Engineer: The target is the addiction module toxin RelE: MTPRTQEKLRYAVAILETVQPIPTKFVKKLTNTDFYELRVSVDNEVRVILFAADNENINLASSVVLLNGFVKKSTKDYDKEITKAINILRRLL

The starting nanobody, numbered sequentially along its chain, is: QVQLVESGGGVVQPGRSLRLSCAASGFTFSSYAMGWYRQAPGKQRELVASINSDGSYINYADSVKGRFTISRDNSKNTMYLQMNSLKPEDTAVYYCARRSRRANGVISYYYYWGQGTQVTVSS

This is the structural model for those sequences.
Amino acid sequence: MTPRTQEKLRYAVAILETVQPIPTKFVKKLTNTDFYELRVSVDNEVRVILFAADNENINLASSVVLLNGFVKKSTKDYDKEITKAINILRRLL
Amino acid sequence: QVQLVESGGGVVQPGRSLRLSCAASGFTFSSYAMGWYRQAPGKQRELVASINSDGSYINYADSVKGRFTISRDNSKNTMYLQMNSLKPEDTAVYYCARRSRRANGVISYYYYWGQGTQVTVSS
Repeated sequence: MTPRTQEKLRYAVAILETVQPIPTKFVKKLTNTDFYELRVSVDNEVRVILFAADNENINLASSVVLLNGFVKKSTKDYDKEITKAINILRRLL
Repeated sequence: QVQLVESGGGVVQPGRSLRLSCAASGFTFSSYAMGWYRQAPGKQRELVASINSDGSYINYADSVKGRFTISRDNSKNTMYLQMNSLKPEDTAVYYCARRSRRANGVISYYYYWGQGTQVTVSS
């Protein structure tokens, strides 16, 4: 991860920590899944998969788990990354 | 034993300034994102400003941008709200709040509220 991408990740995480409700330009529900995506970088299409604990609505959740990061190249990337996210989450439980 | 104690509220004329302080104890202040909220009679509590643990990121409600400044001094376990150019619509009870802590890839929302301090803006 480049230094510029790390800075953008810190900024996106700061939004999650300090803003309520979370602006839709930063966080989107992934339809037909239990996850959200955090939009870290528009330039490089960097995304982080999120899981909202204790409530399906991320704005009401008691905690948010940051899972796998990836560069989105196509919508097919989501199938692979969601599978990774499920495996990561199972290891945390 | 968590305590958040607000001070600095009062009655002021429109266009004047107030500075609110929030003294925190009973937890590791420097590990938490913090916020100021306000609640006017008959209305829901709303976020006014928030600040992350080291002060590197700050967010304001649109209604106060350019007029209010949030800050924190982690060495004193204190958060501040400088309120300039006050308007009658800023009249509310202002609450200091503990918000979130990030650890090990998890952001946890451990909300705790102070007792509030009244700010009244009227001629």

Analyst: Every structure and every gain or loss in binding here is a computational estimate, not a measurement.

Engineer: In the binder's CDR2, Ser50 rests on target Thr18 and hydrogen-bonds to its backbone. In CDR3, Ile107 touches target Leu16, Glu17 and Leu66 and pairs backbones with Val64. Evaluate Ser50→Tyr + Ile107→Leu: better binder, worse, or equivalent?

Analyst: A much worse binder, by prediction, with no reliable bound arrangement. Tyrosine may crowd target Thr18, or leucine's different branching may fit poorly, but the effects can't be separated.

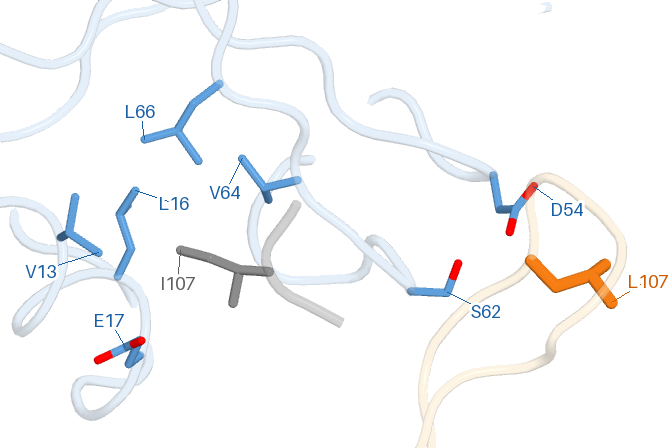
Ile107→Leu is overlaid on the earlier pose, with the old side chain gray, the new one orange, and target residues including Leu16, Val64 and Leu66 blue. Each close-up shows one of several predicted models, with close polar atoms joined by dashes; the text counts only contacts that most of the models share.

Engineer: Binder Ala33 in CDR1 grazes target Glu17 and Thr18, while Asn59 in CDR2 meets target Val19. Is complex formation favoured or disfavoured by Ala33→Lys + Asn59→Phe?

Analyst: Strongly disfavoured in the model, and no dependable complex emerges. Both replacements are larger, so crowding is plausible. The starting design remains the current lead.

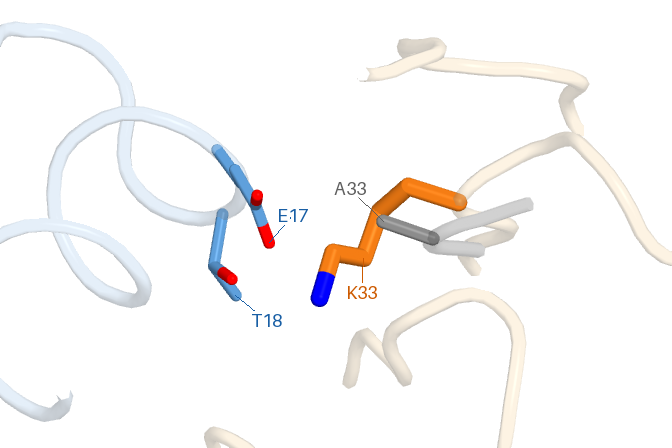
Ala33→Lys is shown beside target Glu17 and Thr18.

Engineer: Binder Ser31 in CDR1 has no steady contact. In CDR3, Ser108 brushes target Ser62 and Ser63, while Tyr109 lies along that strand, pairs backbones with Ser62 and hydrogen-bonds to target Leu16's backbone. Does Ser31→Asp + Ser108→Val + Tyr109→Phe tend to improve or spoil binding?

Analyst: It is predicted to spoil it badly, leaving the binder's placement uncertain. Phenylalanine lacks the hydroxyl that probably bonds to target Leu16, though the other substitutions may contribute.

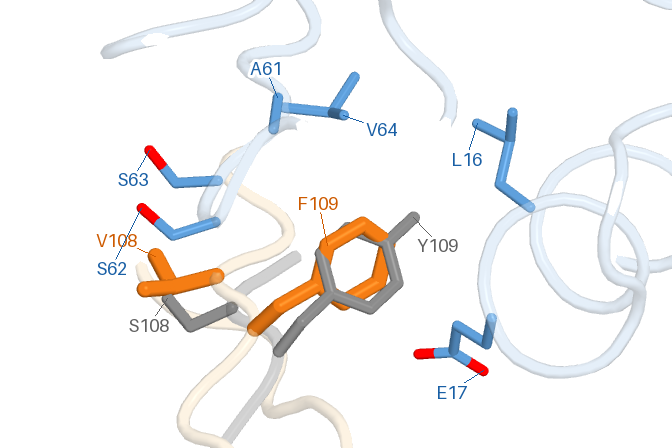
Tyr109→Phe and Ser108→Val appear with target Leu16, Ser62, Ser63 and Val64.

Engineer: Binder Arg102 in CDR3 touches target Val13 and forms a salt bridge with Glu17. Classify Arg102→Phe as affinity-enhancing, affinity-reducing or neutral.

Analyst: Strongly affinity-enhancing, as computed, and it becomes the current lead. Phe102 gives up the salt bridge and spans target Val13 on the helix and Leu66 on the strand. Covering these nonpolar side chains probably repays more than a charge pair competing with water. Binder Arg99 also gains a hydrogen bond to target Glu17's backbone, while binder Ile107 and Tyr109 lose some packing.

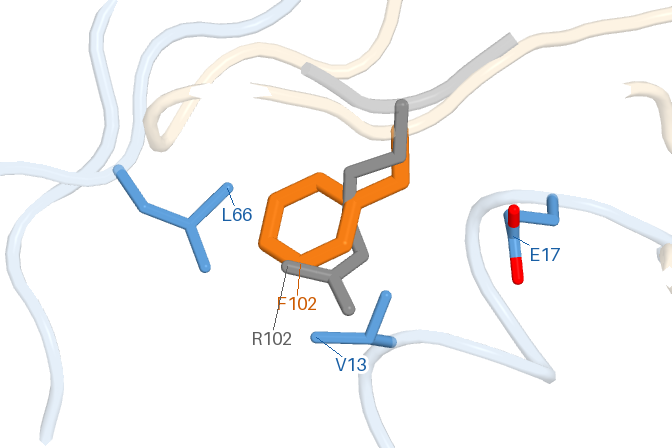
Arg102→Phe is shown with target Val13, Glu17 and Leu66.

Engineer: In the binder's CDR3, Ala103 has no lasting contact and Tyr111 now only skims target Gln20. Explain what Ala103→Glu + Tyr111→Leu does to binding.

Analyst: It enhances predicted binding, and both substitutions join the current lead. Neither new residue steadily touches the target, and binder Arg99 loses a hydrogen bond to target Thr18's backbone, so the contacts don't explain the gain.

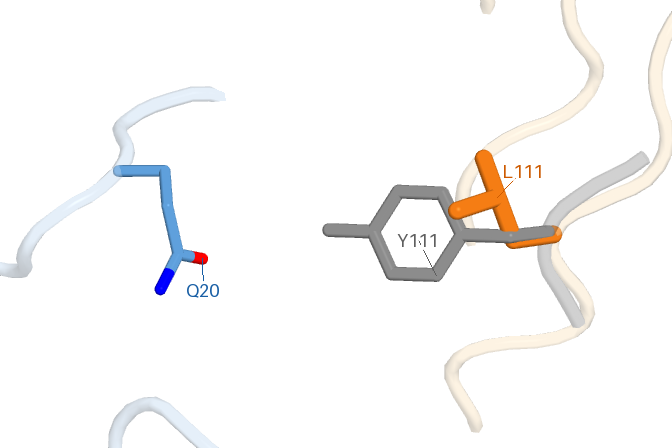
Tyr111→Leu appears with target Gln20.

Engineer: Binder Tyr57 in CDR2 covers Tyr11, Ala14, Ile15 and Thr18 on the target helix. Binder Ser50 and Arg99 bond to the backbone at target Thr18 and Glu17, respectively. Would you expect Ser50→Phe + Tyr57→Ile + Arg99→Asn to loosen the binder's hold?

Analyst: Yes, the modelled hold loosens greatly, with no trustworthy pose. Losing serine's hydroxyl, tyrosine's flat ring or arginine's reach could each disturb the fit to the helix.

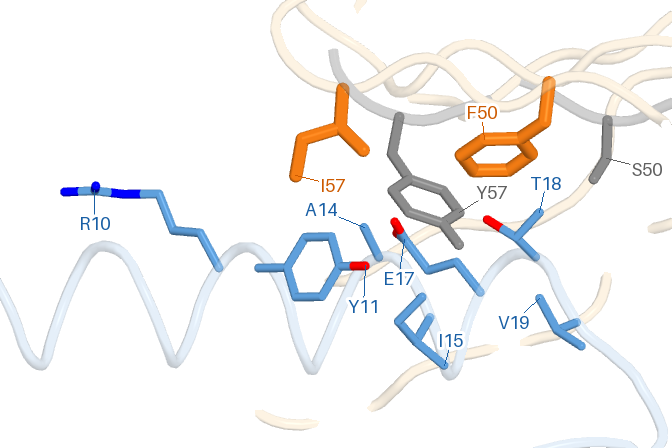
Tyr57→Ile and Ser50→Phe are shown with target Tyr11, Ala14, Ile15 and Thr18.

Engineer: Binder Arg99 also leans on target Thr18, and Val106 in CDR3 meets target Val65. Does Arg99→Tyr + Val106→Tyr give a better, worse or equivalent binder?

Analyst: A far worse one is predicted, without a settled position on the target. Bulky rings may fit poorly where a flexible arginine and a compact valine sit.

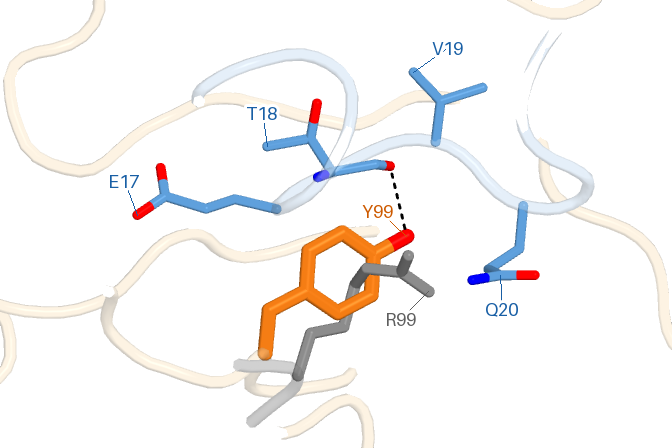
Arg99→Tyr appears beside target Glu17 through Gln20.

Engineer: Is complex formation favoured by Tyr57→Gly alone, at the binder ring that covers the target helix?

Analyst: It is heavily disfavoured in the prediction, which finds no convincing complex. Glycine removes the whole side chain and frees the backbone, suggesting that broad coverage of this helix matters.

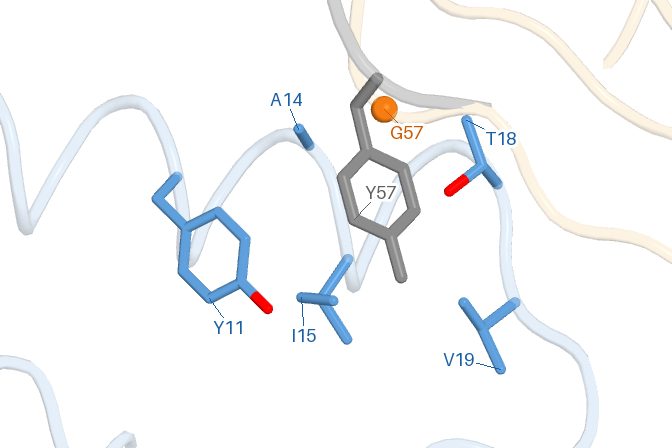
Tyr57→Gly is overlaid on the earlier pose near target Tyr11, Ala14, Ile15 and Thr18.

Engineer: Binder Ile107 now nestles against target Val13, Leu16 and Leu66, while binder Tyr109 links target Leu16 and Ser62. Does Ile107→Trp + Tyr109→Thr improve or spoil binding?

Analyst: It is expected to spoil it severely, and the new contacts can't be reliably placed. Tryptophan may be too large, and threonine too short to reach from strand to helix.

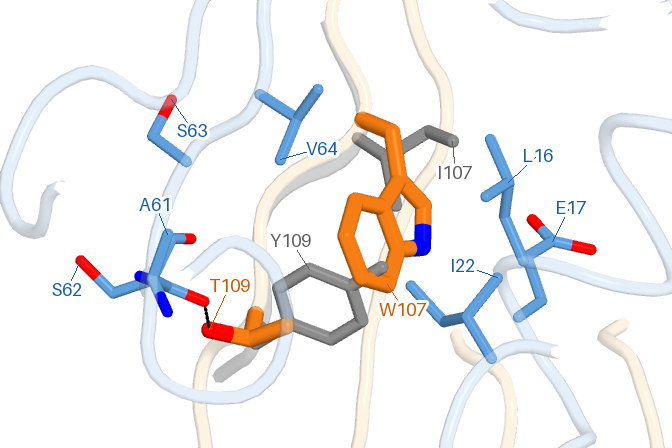
Ile107→Trp and Tyr109→Thr are shown with target Leu16, Ser62, Ser63 and Val64.

Engineer: Binder Asn59 touches target Val19, binder Arg99 holds target Glu17 and Thr18, and Gly105 in CDR3 pairs backbones with target Leu66. How would you classify Asn59→Ser + Arg99→Ser + Gly105→Ile?

Analyst: Sharply affinity-reducing in the model, with no well-defined complex. The serines shorten contacting side chains, and isoleucine may resist a backbone shape that glycine allows. Any of these could be responsible.

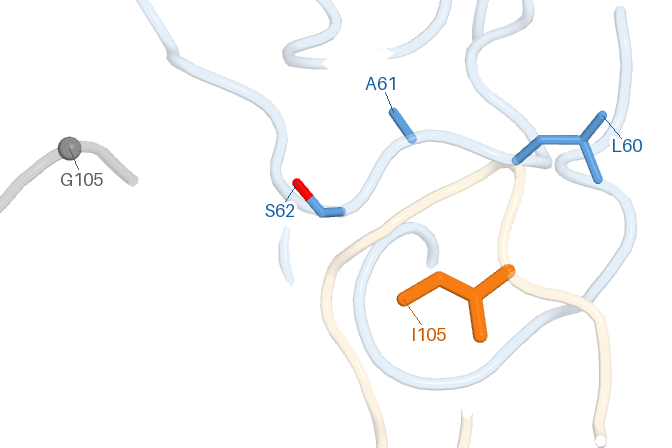
Gly105→Ile is overlaid on the earlier pose, with target Leu60, Ala61 and Ser62 drawn.

Engineer: Binder Ser100 in CDR3 hydrogen-bonds to target Glu17's backbone, as Tyr109 does to target Leu16's, and binder Phe102 covers target Val13 and Leu66. What does Ser100→Asp + Phe102→Arg + Tyr109→Phe do to binding?

Analyst: It greatly impairs computed binding, and no credible pose remains. It reverses the helpful substitution at 102, removes tyrosine's hydroxyl and may set aspartate against the like charge of target Glu17.

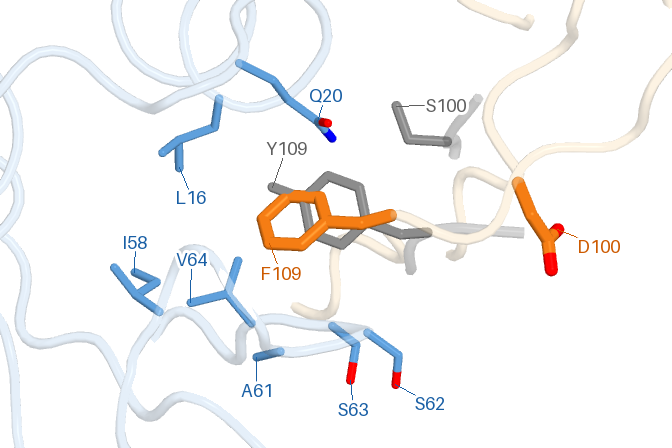
Tyr109→Phe and Ser100→Asp appear with target Leu16, Gln20, Ser62 and Val64.

Engineer: Would Ser100→Gly alone, at the binder serine bonded to target Glu17's backbone, loosen the hold?

Analyst: Yes, the predicted hold is much looser. Gly100 loses that bond and merely brushes Glu17. Binder Phe102 gains a backbone hydrogen bond to the same residue, and binder Tyr109 shifts its packing from target Ser63 to Leu16, but these evidently don't compensate. Serine probably both anchors and steadies the loop.

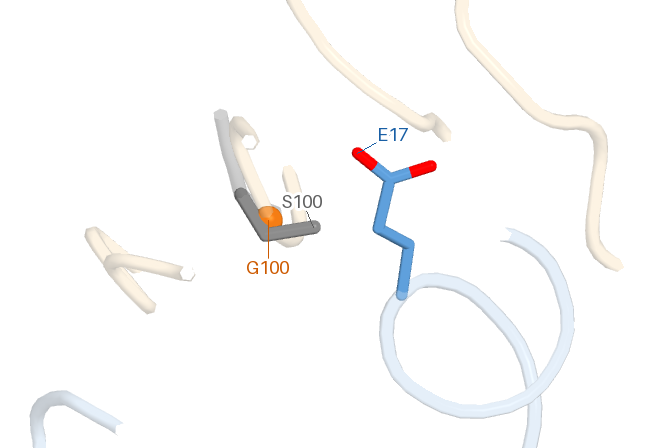
Ser100→Gly is shown beside target Glu17.

Engineer: Binder Tyr57 covers the target helix, Ser100 bonds to target Glu17, and its CDR3 neighbour Arg101 only grazes that glutamate. Evaluate Tyr57→Asp + Ser100→Thr + Arg101→Thr.

Analyst: A much worse binder, as modelled, with its position unresolved. Charged aspartate seems a poor match for a largely nonpolar helix face, although the threonines may also cost something.

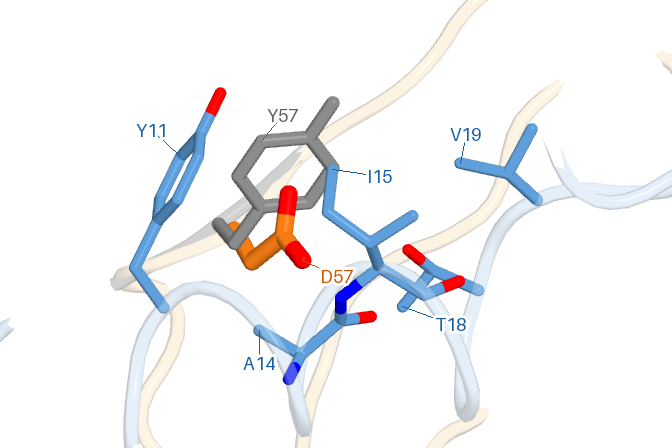
Tyr57→Asp is overlaid on the earlier pose beside target Tyr11, Ala14, Ile15 and Thr18.

Engineer: Binder Phe102 spans target Val13 and Leu66, and binder Tyr109 joins target Leu16 to the strand. Is complex formation favoured or disfavoured by Phe102→Ile + Tyr109→Leu?

Analyst: Strongly disfavoured, by prediction, with no reliable interface to inspect. Both replacements are nonpolar, which suggests that ring shape, reach or tyrosine's hydroxyl matters beyond hydrophobicity.

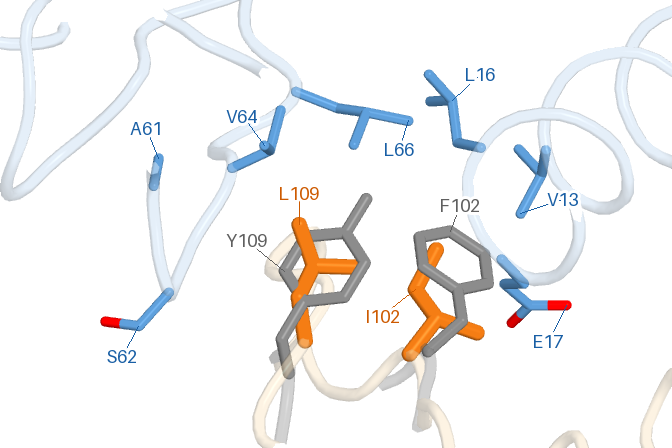
Tyr109→Leu and Phe102→Ile appear with target Val13, Leu16, Ser62 and Leu66.

Engineer: Does Ile107→Trp by itself, where the binder meets target Val13, Leu16 and Leu66, tend to improve or spoil binding?

Analyst: It spoils modelled binding considerably. Trp107 keeps the backbone pairing with target Val64 and touches Leu16 and Val64, but loses Val13 and Leu66. Binder Ser108 gains a hydrogen bond to target Ser63, while binder Tyr109 loses its bond to target Leu16. The large ring probably pushes the loop out of its close fit.

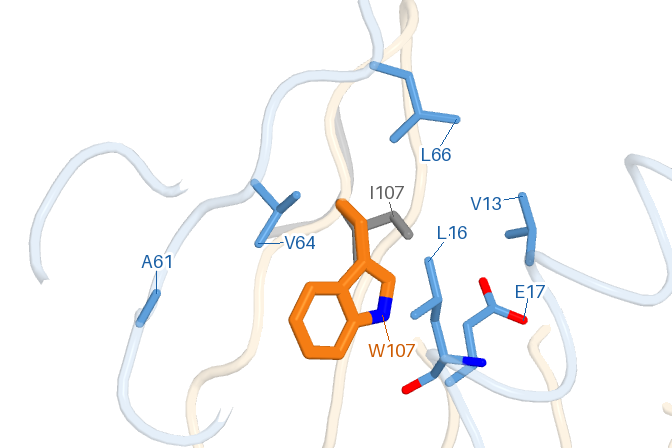
Ile107→Trp is shown among target Val13, Leu16, Val64 and Leu66.

Engineer: Binder Tyr57 lies across the helix, Phe102 covers target Val13 and Leu66, and Tyr110 in CDR3 makes no steady contact. Classify Tyr57→Ile + Phe102→Arg + Tyr110→Ser.

Analyst: Strongly affinity-reducing, as computed. Ile57 keeps target Tyr11 and Ala14 but loses Ile15 and Thr18. Arg102 regains the salt bridge to target Glu17 and gives up Leu66. Binder Asn59 adds hydrogen bonds to target Tyr11 and Thr18, yet polar gains seem unable to replace the aromatic packing.

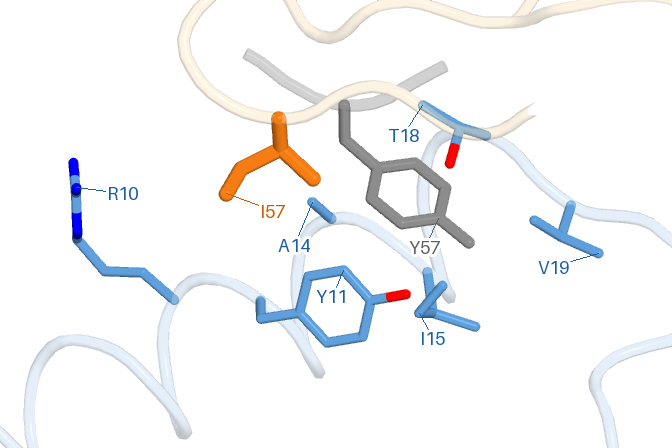
Tyr57→Ile appears with target Tyr11, Ala14, Ile15 and Thr18.

Engineer: Binder Asn52 in CDR2 makes only glancing contact with target Ala14, Glu17 and Thr18. Explain what Asn52→Gly does to binding.

Analyst: It severely impairs predicted binding. Gly52 skims only target Thr18, and binder Arg99 loses its bond to target Glu17's backbone. The direct contacts hardly explain so large a drop; glycine may make CDR2 too flexible.

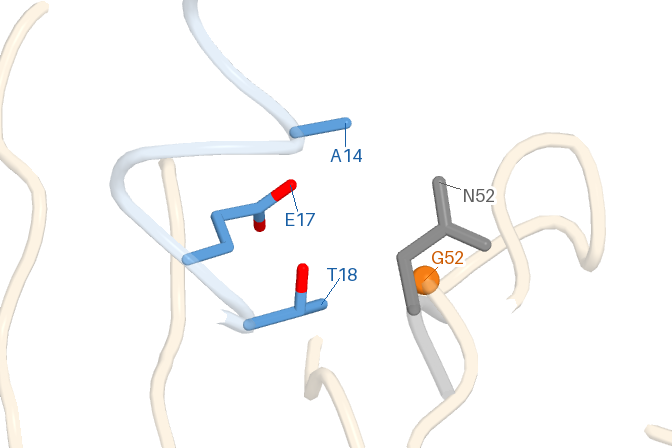
Asn52→Gly is shown with target Ala14, Glu17 and Thr18.

Engineer: In the binder's CDR2, Ile51 brushes target Thr18, Asn52 grazes the helix and Tyr57 covers it. Would you expect Ile51→Met + Asn52→Thr + Tyr57→Phe to loosen the hold?

Analyst: No, it is predicted to tighten it, and this variant becomes the current lead. Thr52 settles against target Ala14, Phe57 keeps tyrosine's helix contacts, and Met51 remains marginal. Binder Phe102 also picks up target Glu17. Threonine's methyl group and a less polar ring may suit this surface, but no substitution can take sole credit.

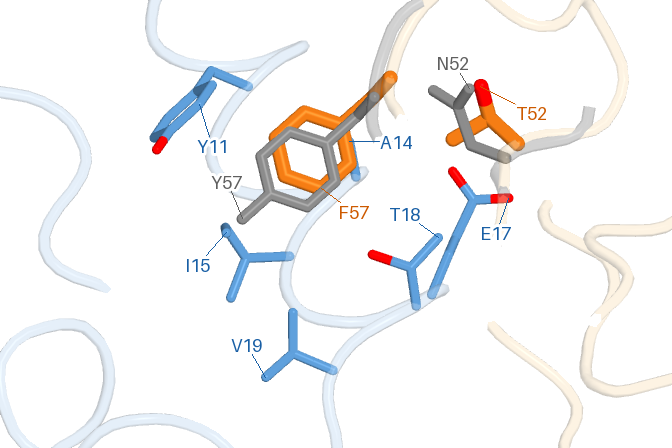
Tyr57→Phe and Asn52→Thr appear with target Tyr11, Ala14, Ile15 and Thr18.

Engineer: Binder Phe57 covers the helix, Phe102 touches target Val13, Glu17 and Leu66, and binder Tyr109 bonds to target Leu16 and Ser62. Is Phe57→Ile + Phe102→Arg + Tyr109→Phe better, worse or equivalent?

Analyst: Far worse in the prediction. Ile57 gains target Arg10 but loses Ile15 and Thr18. Arg102 loses target Leu66 without forming a salt bridge. Phe109 keeps the strand but lets go of target Leu16, and binder Arg99 loses its hold on target Glu17 and Thr18. These losses probably add up.

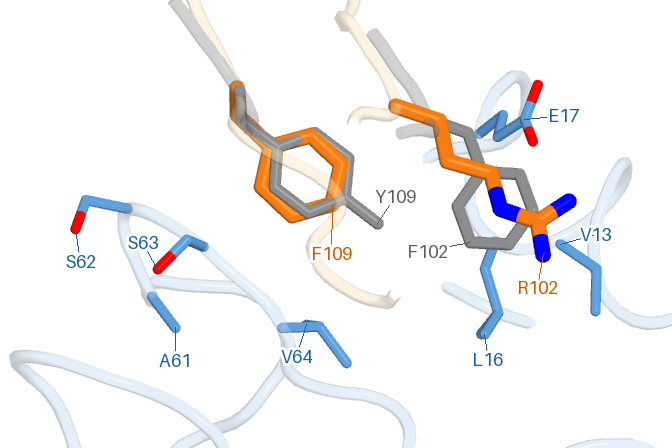
Tyr109→Phe and Phe102→Arg are shown with target Val13, Leu16, Glu17 and Ser62.

Engineer: Which design ranks best overall?

Analyst: The one carrying Ile51→Met + Asn52→Thr + Tyr57→Phe + Arg102→Phe + Ala103→Glu + Tyr111→Leu. It has a confidently modelled interface and is predicted to bind far better than the start. Its sequence is: QVQLVESGGGVVQPGRSLRLSCAASGFTFSSYAMGWYRQAPGKQRELVASMTSDGSFINYADSVKGRFTISRDNSKNTMYLQMNSLKPEDTAVYYCARRSRFENGVISYYLYWGQGTQVTVSS

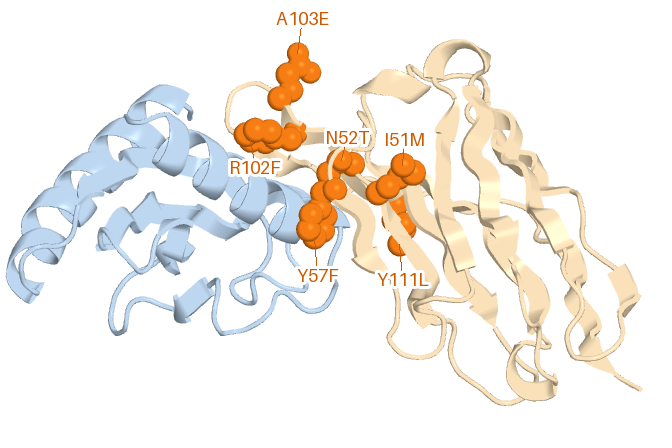
The whole final complex shows the target in pale blue and the binder in pale orange, with side chains that differ from the start as orange spheres.

Engineer: What does this target want from a binder?

Analyst: The predictions favour aromatic cover of its nonpolar surfaces. Binder position 57 wants a ring across target Tyr11, Ala14, Ile15 and Thr18, with no apparent need for a hydroxyl. At 102, phenylalanine bridging target Val13 and Leu66 outranks a salt-bridging arginine.

They also favour a CDR3 that runs along the target strand, with binder Gly105, Ile107 and Tyr109 pairing backbones with target Leu66, Val64 and Ser62, and binder Val106 against target Val65. Position 107 suits a compact, branched hydrophobic side chain. Tyrosine seems preferable at 109, where it bonds to target Leu16, though that position only changes alongside others.

Near the helix end, binder Ser50, Arg99 and Ser100 supply hydrogen bonds to the backbone of target Glu17 and Thr18, while binder Thr52 and Asn59 touch target Ala14 and Val19. The clearest things to avoid are glycine at binder positions 52, 57 or 100 and tryptophan at 107. Rings at 50, other non-aromatic residues at 57 and replacements of Arg99 also fare poorly in the predictions, but that evidence comes only from combined substitutions.